The starting design is an antibody Fv modeled against cysteine desulfurase from Lacticaseibacillus, possibly a single domain of it.

Target: MALTETVKVLGDSKTYKLSPNVKRYTLMDTGFMRTKNGGFQMERALDPNSPFTSANKLRITVSKDLDKFSMSVTTANGLRAVDIFKSDKTAANVEQYNYVLENLLERQVLAVVD

Starting design: VH: QVQLQQSDAELVKPGASVKISCKASGYSSFFEQMHWAKQKPEQGLEWIGYIDAQSGITKYNEKFKGKATLTADKSSSTAYMQLNSLTSEDSAVYFCKRDFRHHWGQGTTLTVSS VL: DIQMTQSPASLSVSVGETVTITCRASENIEEGIAWYQQKQGKSPQLLVYAASRLKDGVPSRFSGSGSGTQYSLKINSLQSEDFGSYYCQHSYDYPLTFGGGTRLEIK

Predicted starting complex, target first:
């Protein structure tokens, strides 16, 4: 996945950017892990109460210099993008997605681009 | 509303192993990184490491590699820390905590005595 | 490893006094520091994160400040419930080390 300055997740109406206030500790405090390349990555299942590992997941990758990122929702194996906004079947995924994104906005990891 | 419930105090002999549990419950059943810390009565806190329940990825303080093994069960929202080859230096209170909310478990007292 | 040097190690003070506890990081941690309060026999409780942000529900007599390598927790007009131990912890890089702690006792 290419890292860019702005990201719009498939089917989402909002476009996001990294917050101008993002720092290494902000990422560490919000569940990101250091990657081998020196960047940061988080993954979250969008149905954490499921007893199965087939849940759609949110993945966010941030560059080492904190200037570019990628963000996508995929199937559990990460191989296909999923539009969770298209169907009532994924309403629970949207709720969890919104919960995570609201936290990342509040903690100044991301900001909305209008 | 989020609670971390740790397993009961343990009294064990030197050389044994113990497995401490930390169950997340409440409205935020979203299981993220689970961190562990050690506190001896007359000493401060030491960070042991974390496990990311989604990926199974662990990170250890080098001081605890080989001593502690972190695992998680996504279906029960429970993280575990196994401590091996116990000595009196392992007698301490052990805490789990979440990365998002900085909630701590109540602590599990481990006493290693001959 | 980033070392957190916390001082003082202990302090005896009276209710109503103002207390300052300091942590010095061995390198720049870019405000990635949290402060915890721990009562005897209890787990730590978050007071301040991101150097200066007060956790919801924490009394406004608590404040955090600092940048770079120098950080402080200040308690204005100390109350009887404020006695206990205090710890800083950085979240800049692994391992996420704690300061050595400050025991705050009633005089």
């Amino acid at each position: 996945m290419a890292l860019t300055e702005t990201v719009k997740v498939l089917g989402d109406s909002k476009t996001y950017k990294l917050s101008p206030n993002v720092k290494r500790y902000t990422l560490m405090d919000t569940g990101f892990m250091r990657t081998k390349n020196g960047g940061f990555q988080m993954e979250r299942a969008l149905d954490p109460n499921s007893p199965f590992t087939s849940a759609n997941k949110l993945r966010i990758t941030v560059s080492k210099d904190l200037d570019k990122f990628s963000m996508s929702v995929t199937t559990a194996n990460g191989l296909r993008a999923v539009d969770i906004f298209k169907s009532d079947k994924t309403a629970a995924n949207v709720e969890q997605y919104n919960y995570v994104l609201e936290n990342l906005l509040e903690r100044q990891v991301l900001a909305v681009v209008d | 509303q989020v609670q971390l419930q740790q397993s009961d105090a343990e009294l064990v002999k030197p050389g044994a192993s113990v497995k401490i549990s930390c169950k997340a419950s409440g409205y935020s059943s979203f299981f993220e990184q689970m961190h562990w810390a050690k506190q001896k009565p007359e000493q401060g806190l030491e960070w042991i490491g974390y496990i990311d329940a989604q990926s199974g990825i662990t990170k250890y303080n080098e001081k605890f590699k080989g001593k502690a093994t972190l695992t998680a069960d996504k279906s029960s929202s429970t993280a575990y820390m196994q401590l091996n080859s116990l000595t009196s230096e392992d007698s301490a209170v052990y805490f789990c905590k979440r990365d998002f909310r900085h909630h701590w478990g109540q602590g599990t007292t481990l006493t290693v005595s001959s | 490893d980033i070392q957190m040097t916390q001082s003082p190690a202990s302090l005896s003070v009276s209710v109503g006094e103002t207390v300052t506890i300091t942590c010095r990081a061995s390198e720049n941690i870019e405000e990635g520091i949290a402060w915890y309060q721990q009562k005897q026999g209890k787990s730590p409780q978050l007071l301040v994160y991101a150097a200066s942000r007060l956790k919801d529900g924490v009394p406004s007599r608590f404040s955090g400040s600092g940048s770079g390598t120098q950080y402080s927790l200040k308690i204005n007009s100390l109350q009887s419930e404020d006695f206990g131990s205090y710890y800083c912890q950085h979240s800049y890089d692994y391992p996420l080390t704690f300061g050595g702690g400050t025991r705050l006792e009633i005089k």

Numbering runs sequentially along each chain, not by an antibody scheme. Every structure and binding outcome here is a computed prediction, not a measurement.

The Fv sits across target helices and neighboring strands. Heavy F100, in CDR-H3, rests against target T30 and N103, heavy D52 and I57 cover target M33, and heavy E32 forms a salt bridge with target R44. The light chain lies along target K23, R24, Y25 and M28 and reaches R107 and Q108.

## Step 1: CDR-H1

What does heavy S28F + F31L do?

Result: Predicted affinity is higher, and this becomes the current lead. The old side chains only grazed the target. Now heavy F28 lies against target E95, Q96 and Y99, and heavy L31 against Q96, Y99 and V100. Covering this helix with hydrophobic groups probably outweighs the loss of heavy E32's salt bridge, though neither substitution is tested alone.

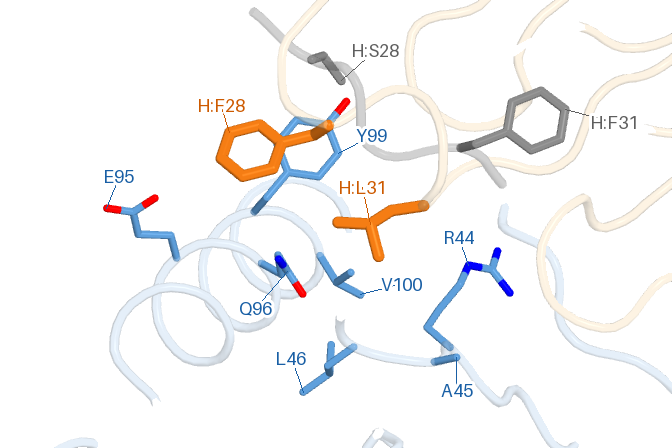
Heavy S28F + F31L near target E95, Q96, Y99 and V100, with the old binder overlaid on the new pose (old side chains gray, new orange, target blue). Each close-up shows one of several predicted models, with close polar atoms joined by dashes; the text follows the consensus of the predictions, so the two can differ.

## Step 2: CDR-H1 and CDR-L3

How does heavy Y27V + light Y92N fare?

Result: Predicted affinity is about the same, so the lead stays. Heavy Y27 hydrogen-bonded to target E95, and light Y92 to target R24. Valine makes no lasting contact and asparagine only brushes the surface, suggesting that these bonds add little.

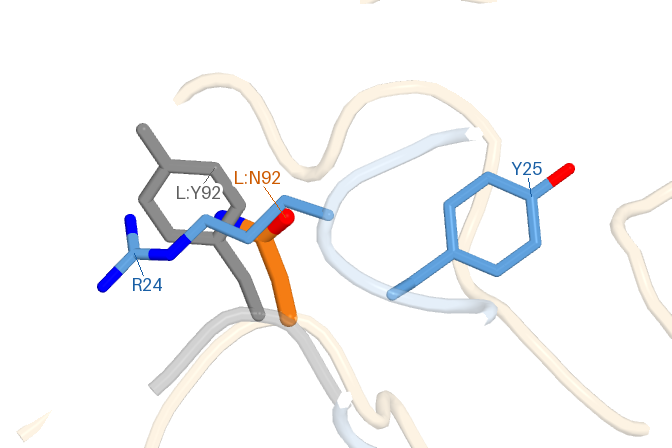
Light Y92N beside target R24 and Y25.

## Step 3: CDR-H3 and the light framework

What follows from heavy R101Y + light Y49G?

Result: The variant is far inferior by the score. Heavy R101 had formed a salt bridge with target E106, while light Y49 sat loosely by E106 and R107. The variant cannot be placed reliably, so losing the charge or the ring is only a possible explanation.

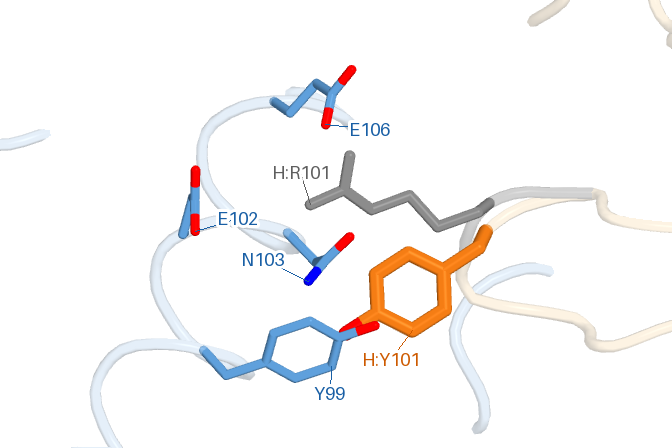
Heavy R101Y overlaid on the earlier pose, near target Y99, N103 and E106.

## Step 4: CDR-L1

Does light I33L make a difference?

Result: Predicted affinity is essentially unchanged. Neither side chain holds a contact with the target, and a new salt bridge from light D93 to target R34 brings no evident benefit. The lead stands.

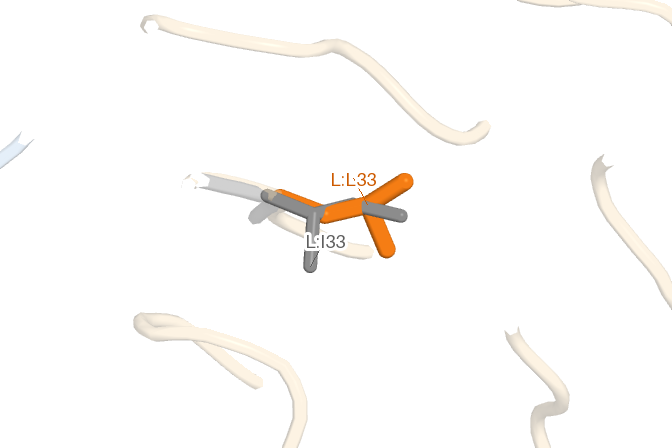
Light I33L, with no target residue close enough to draw.

## Step 5: CDR-H1

What happens with heavy Y27F + F30Y?

Result: Predicted affinity is lower. Without its hydroxyl, heavy F27 still touches target E95 but cannot hydrogen-bond to it. Heavy Y30 gives up phenylalanine's packing against target D47 and Q96. Since step 2 tolerated losing heavy Y27, position 30 is the likelier cause.

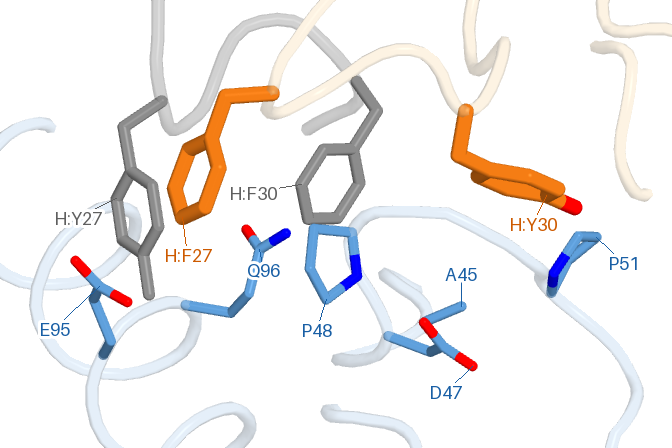
Heavy Y27F + F30Y near target D47, P48, E95 and Q96.

## Step 6: CDR-H3

What is the effect of heavy D99M?

Result: Predicted affinity is much higher, making this the current lead. Aspartate's salt bridge to target R44 gives way to methionine packing against target T30, with a backbone hydrogen bond to R107. Light E30 also gains backbone bonds to target K23 and Y25. A flexible, nonpolar side chain probably suits this spot because it can pack without the cost of stripping water from a charge.

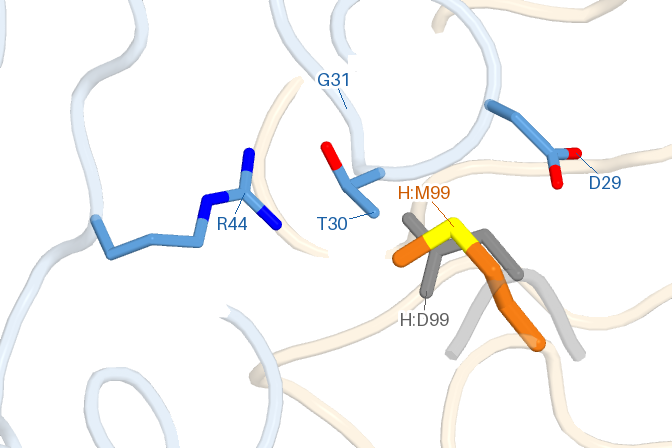
Heavy D99M among target D29, T30, G31 and R44.

## Step 7: CDR-H1 and CDR-L1

How does heavy Q33F + light E30D compare?

Result: It is superior by the score and becomes the current lead. Where glutamine skimmed target G31, heavy F33 covers G31 and M33, a natural surface for a ring. Light D30 keeps a backbone bond to target Y25, packs against K23 and Y25, and takes over the K23 salt bridge from light E31. Either substitution, or both, could explain the gain.

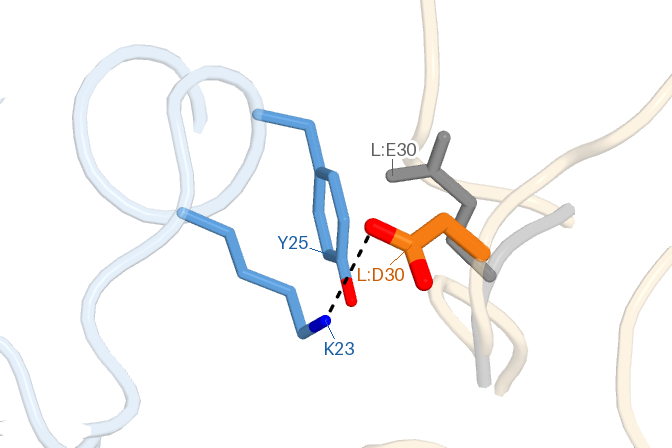
Light E30D beside target K23 and Y25.

## Step 8: CDR-H1 and CDR-L1

What comes of heavy F30D + light G32W?

Result: Predicted affinity is far lower. Heavy F30 had packed against target D47 and Q96, and light G32's backbone had bonded to target Y25. No dependable pose emerges. An acid might repel target D47, and tryptophan might not fit where glycine sat.

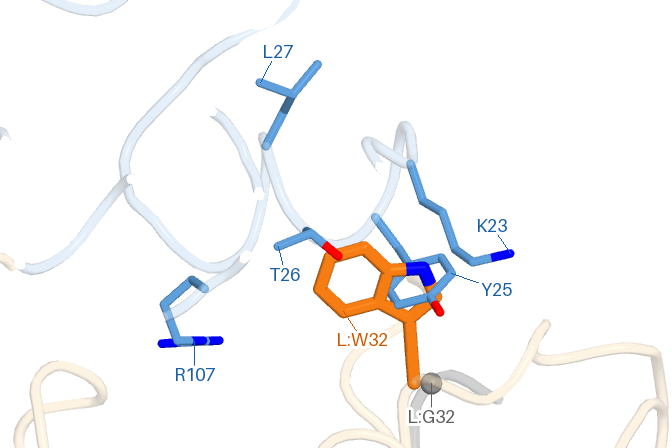
Light G32W overlaid on the earlier pose, near target K23, Y25 and T26.

## Step 9: CDR-L1

What does light D30T change?

Result: Predicted affinity is much lower. Neutral threonine cannot keep the salt bridge to target K23, and the backbone bonds from light positions 30 and 32 to target Y25 also disappear. This single substitution suggests that an acid here helps hold the whole loop against the target.

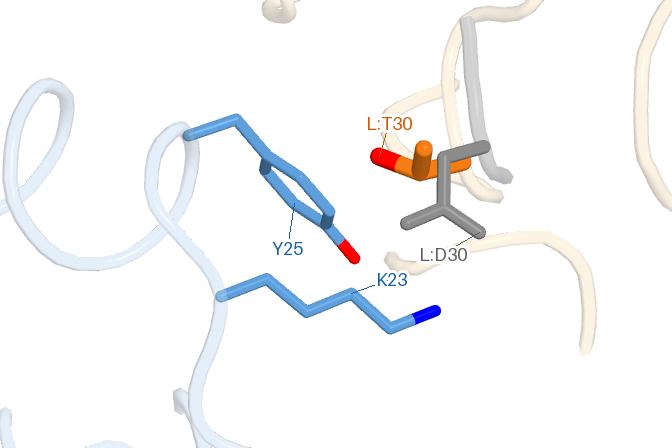
Light D30T beside target K23 and Y25.

## Step 10: CDR-H2

Does heavy I57L matter?

Result: The score is about level, and the lead is kept. Both side chains rest on target M33, which apparently accepts either branched hydrophobic shape.

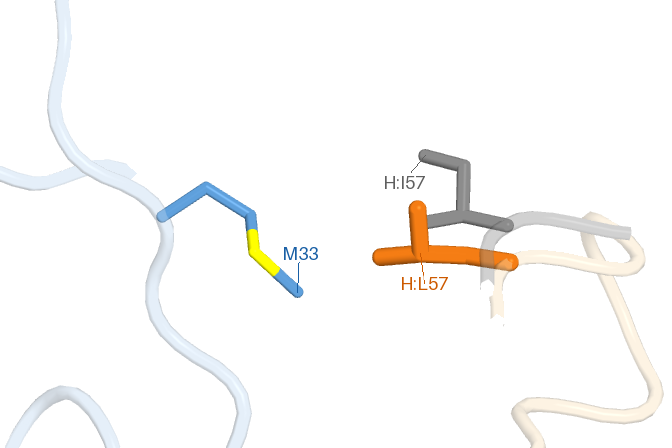
Heavy I57L beside target M33.

## Step 11: CDR-H3 and the light framework

Where does heavy R98Y + light Y49F take the design?

Result: It is far inferior by the score. Heavy R98 had hydrogen-bonded to target Y99, whereas tyrosine finds no stable contact. Light F49 leans on target R107 but lacks the hydroxyl that bonded to E106. Heavy F30 also loses its packing, so the damage may extend beyond the substituted sites.

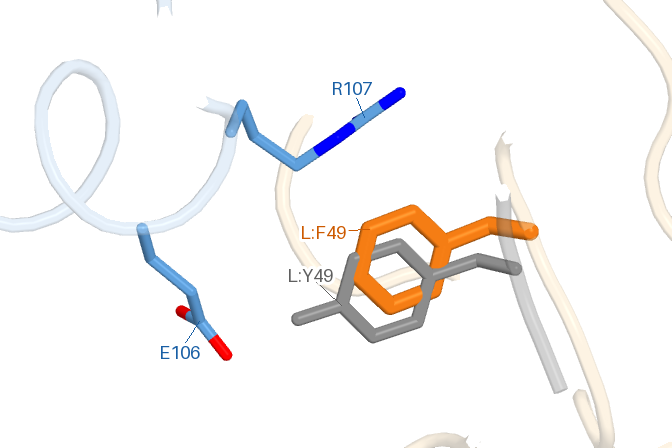
Light Y49F beside target E106 and R107.

## Step 12: CDR-H1 and CDR-H3

What about heavy F30H + R101V?

Result: Predicted affinity is far lower. Heavy H30 keeps phenylalanine's contact with target D47 and adds hydrogen bonds to Q96 and the backbone of A45 and D47. Heavy V101, however, loses arginine's packing on target Y99, and heavy R98's bond to Y99 goes too. Loosening around that tyrosine may outweigh the new bonds.

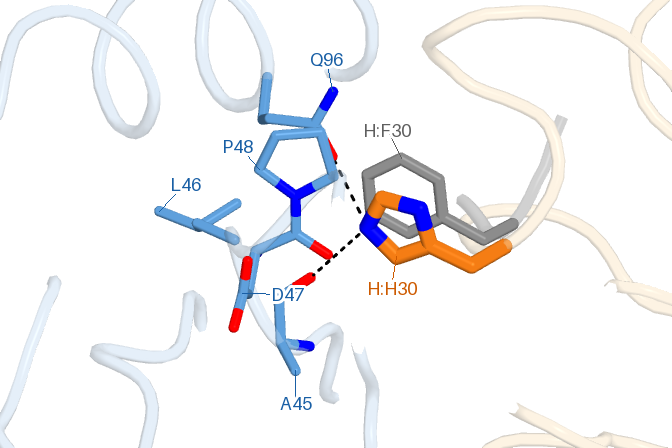
Heavy F30H near target A45, D47, P48 and Q96.

## Step 13: CDR-H1

How does heavy F28G + F30S turn out?

Result: Predicted affinity falls far below the lead's. The two rings had covered target D47, E95, Q96 and Y99, a surface that glycine and serine are probably too small to span. The variant's pose is too uncertain to confirm this.

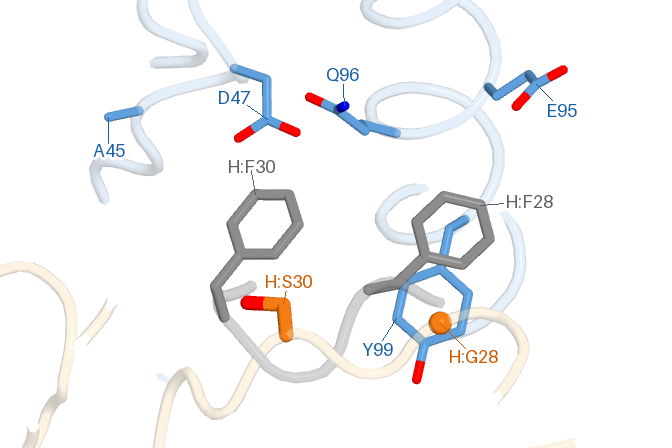
Heavy F28G + F30S overlaid on the earlier pose, near target D47, E95, Q96 and Y99.

## Step 14: CDR-H2 and CDR-L1

What does heavy Y50K + light G32N bring?

Result: The design is much inferior by the score. Heavy K50 trades tyrosine's faint contact with target M33 for a salt bridge to D29. But light N32 loses glycine's backbone bond to target Y25, the pose shifts, and heavy F30 leaves target D47 and Q96. As in step 8, light position 32 may lack room for a side chain.

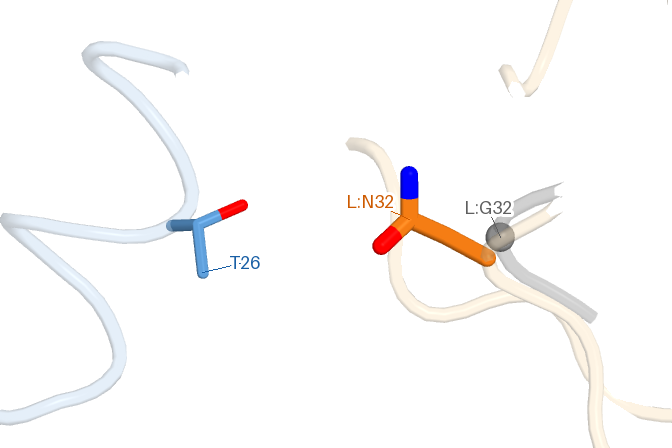
Light G32N near target T26, with the old binder overlaid on the new pose.

## Step 15: CDR-H1 and CDR-L3

What is the outcome of heavy F30T + light S91Y?

Result: Predicted affinity is much lower. Light Y91 packs against target Y25 and D29, which serine hardly reached, but light G32's bond to Y25 is lost. Heavy T30 gives up the contacts with target D47 and Q96. Crowding at one site or lost coverage at the other could be responsible.

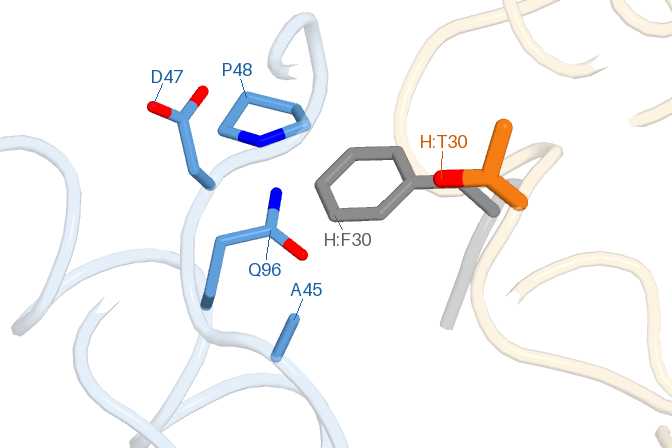
Heavy F30T near target D47, P48 and Q96.

## Step 16: CDR-H1 and CDR-H3

How does heavy F30W + F100L perform?

Result: Predicted affinity is lower. The bulkier heavy W30 rests on target P51 instead of D47 and Q96. Heavy L100 keeps target T30 and N103 but loses Y99. Both remain hydrophobic, so shape seems to matter as well.

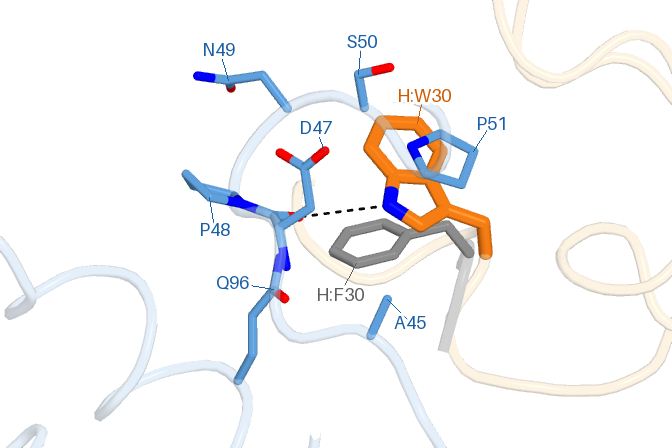
Heavy F30W near target D47, P48, P51 and Q96.

## What this target wants

The best design is the lead from step 7, carrying heavy S28F + F31L + Q33F + D99M and light E30D. Its modeled interface is confident, and its predicted affinity is far higher than the starting design's.

Final design: VH: QVQLQQSDAELVKPGASVKISCKASGYFSFLEFMHWAKQKPEQGLEWIGYIDAQSGITKYNEKFKGKATLTADKSSSTAYMQLNSLTSEDSAVYFCKRMFRHHWGQGTTLTVSS VL: DIQMTQSPASLSVSVGETVTITCRASENIDEGIAWYQQKQGKSPQLLVYAASRLKDGVPSRFSGSGSGTQYSLKINSLQSEDFGSYYCQHSYDYPLTFGGGTRLEIK

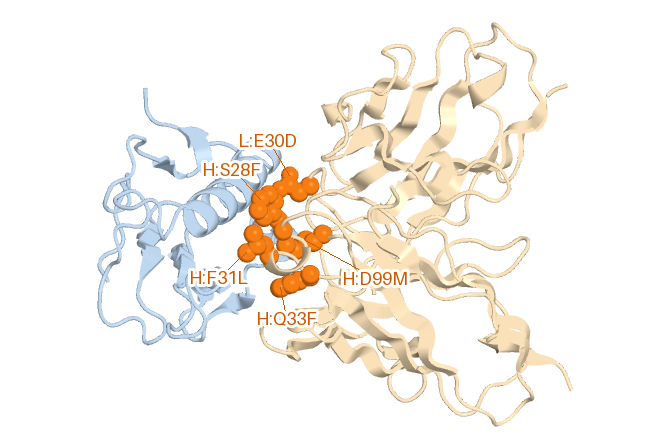
The final complex, with the target pale blue, the binder pale orange and side chains that differ from the start as orange spheres.

The predictions favor hydrophobic packing from the heavy chain: F28 and L31 along the target helix bearing Q96 and Y99, F33 over target G31 and M33, M99 against target T30, and F100 between target T30, Y99 and N103. They also favor keeping heavy F30 by target D47 and Q96. Every replacement there scores lower, though each comes with a second substitution.

The favored polar contacts are light D30's acid at target K23 and the CDR-L1 backbone against target Y25. Paired substitutions more tentatively support keeping light G32 small, light Y49's hydroxyl at target E106, and heavy R98 and R101 near target Y99. Heavy 57 and light 33 accept isoleucine or leucine.

The predictions argue against returning aspartate to heavy 99, putting threonine at light 30, stripping the CDR-H1 rings, and adding hydrogen bonds or salt bridges at the expense of existing packing.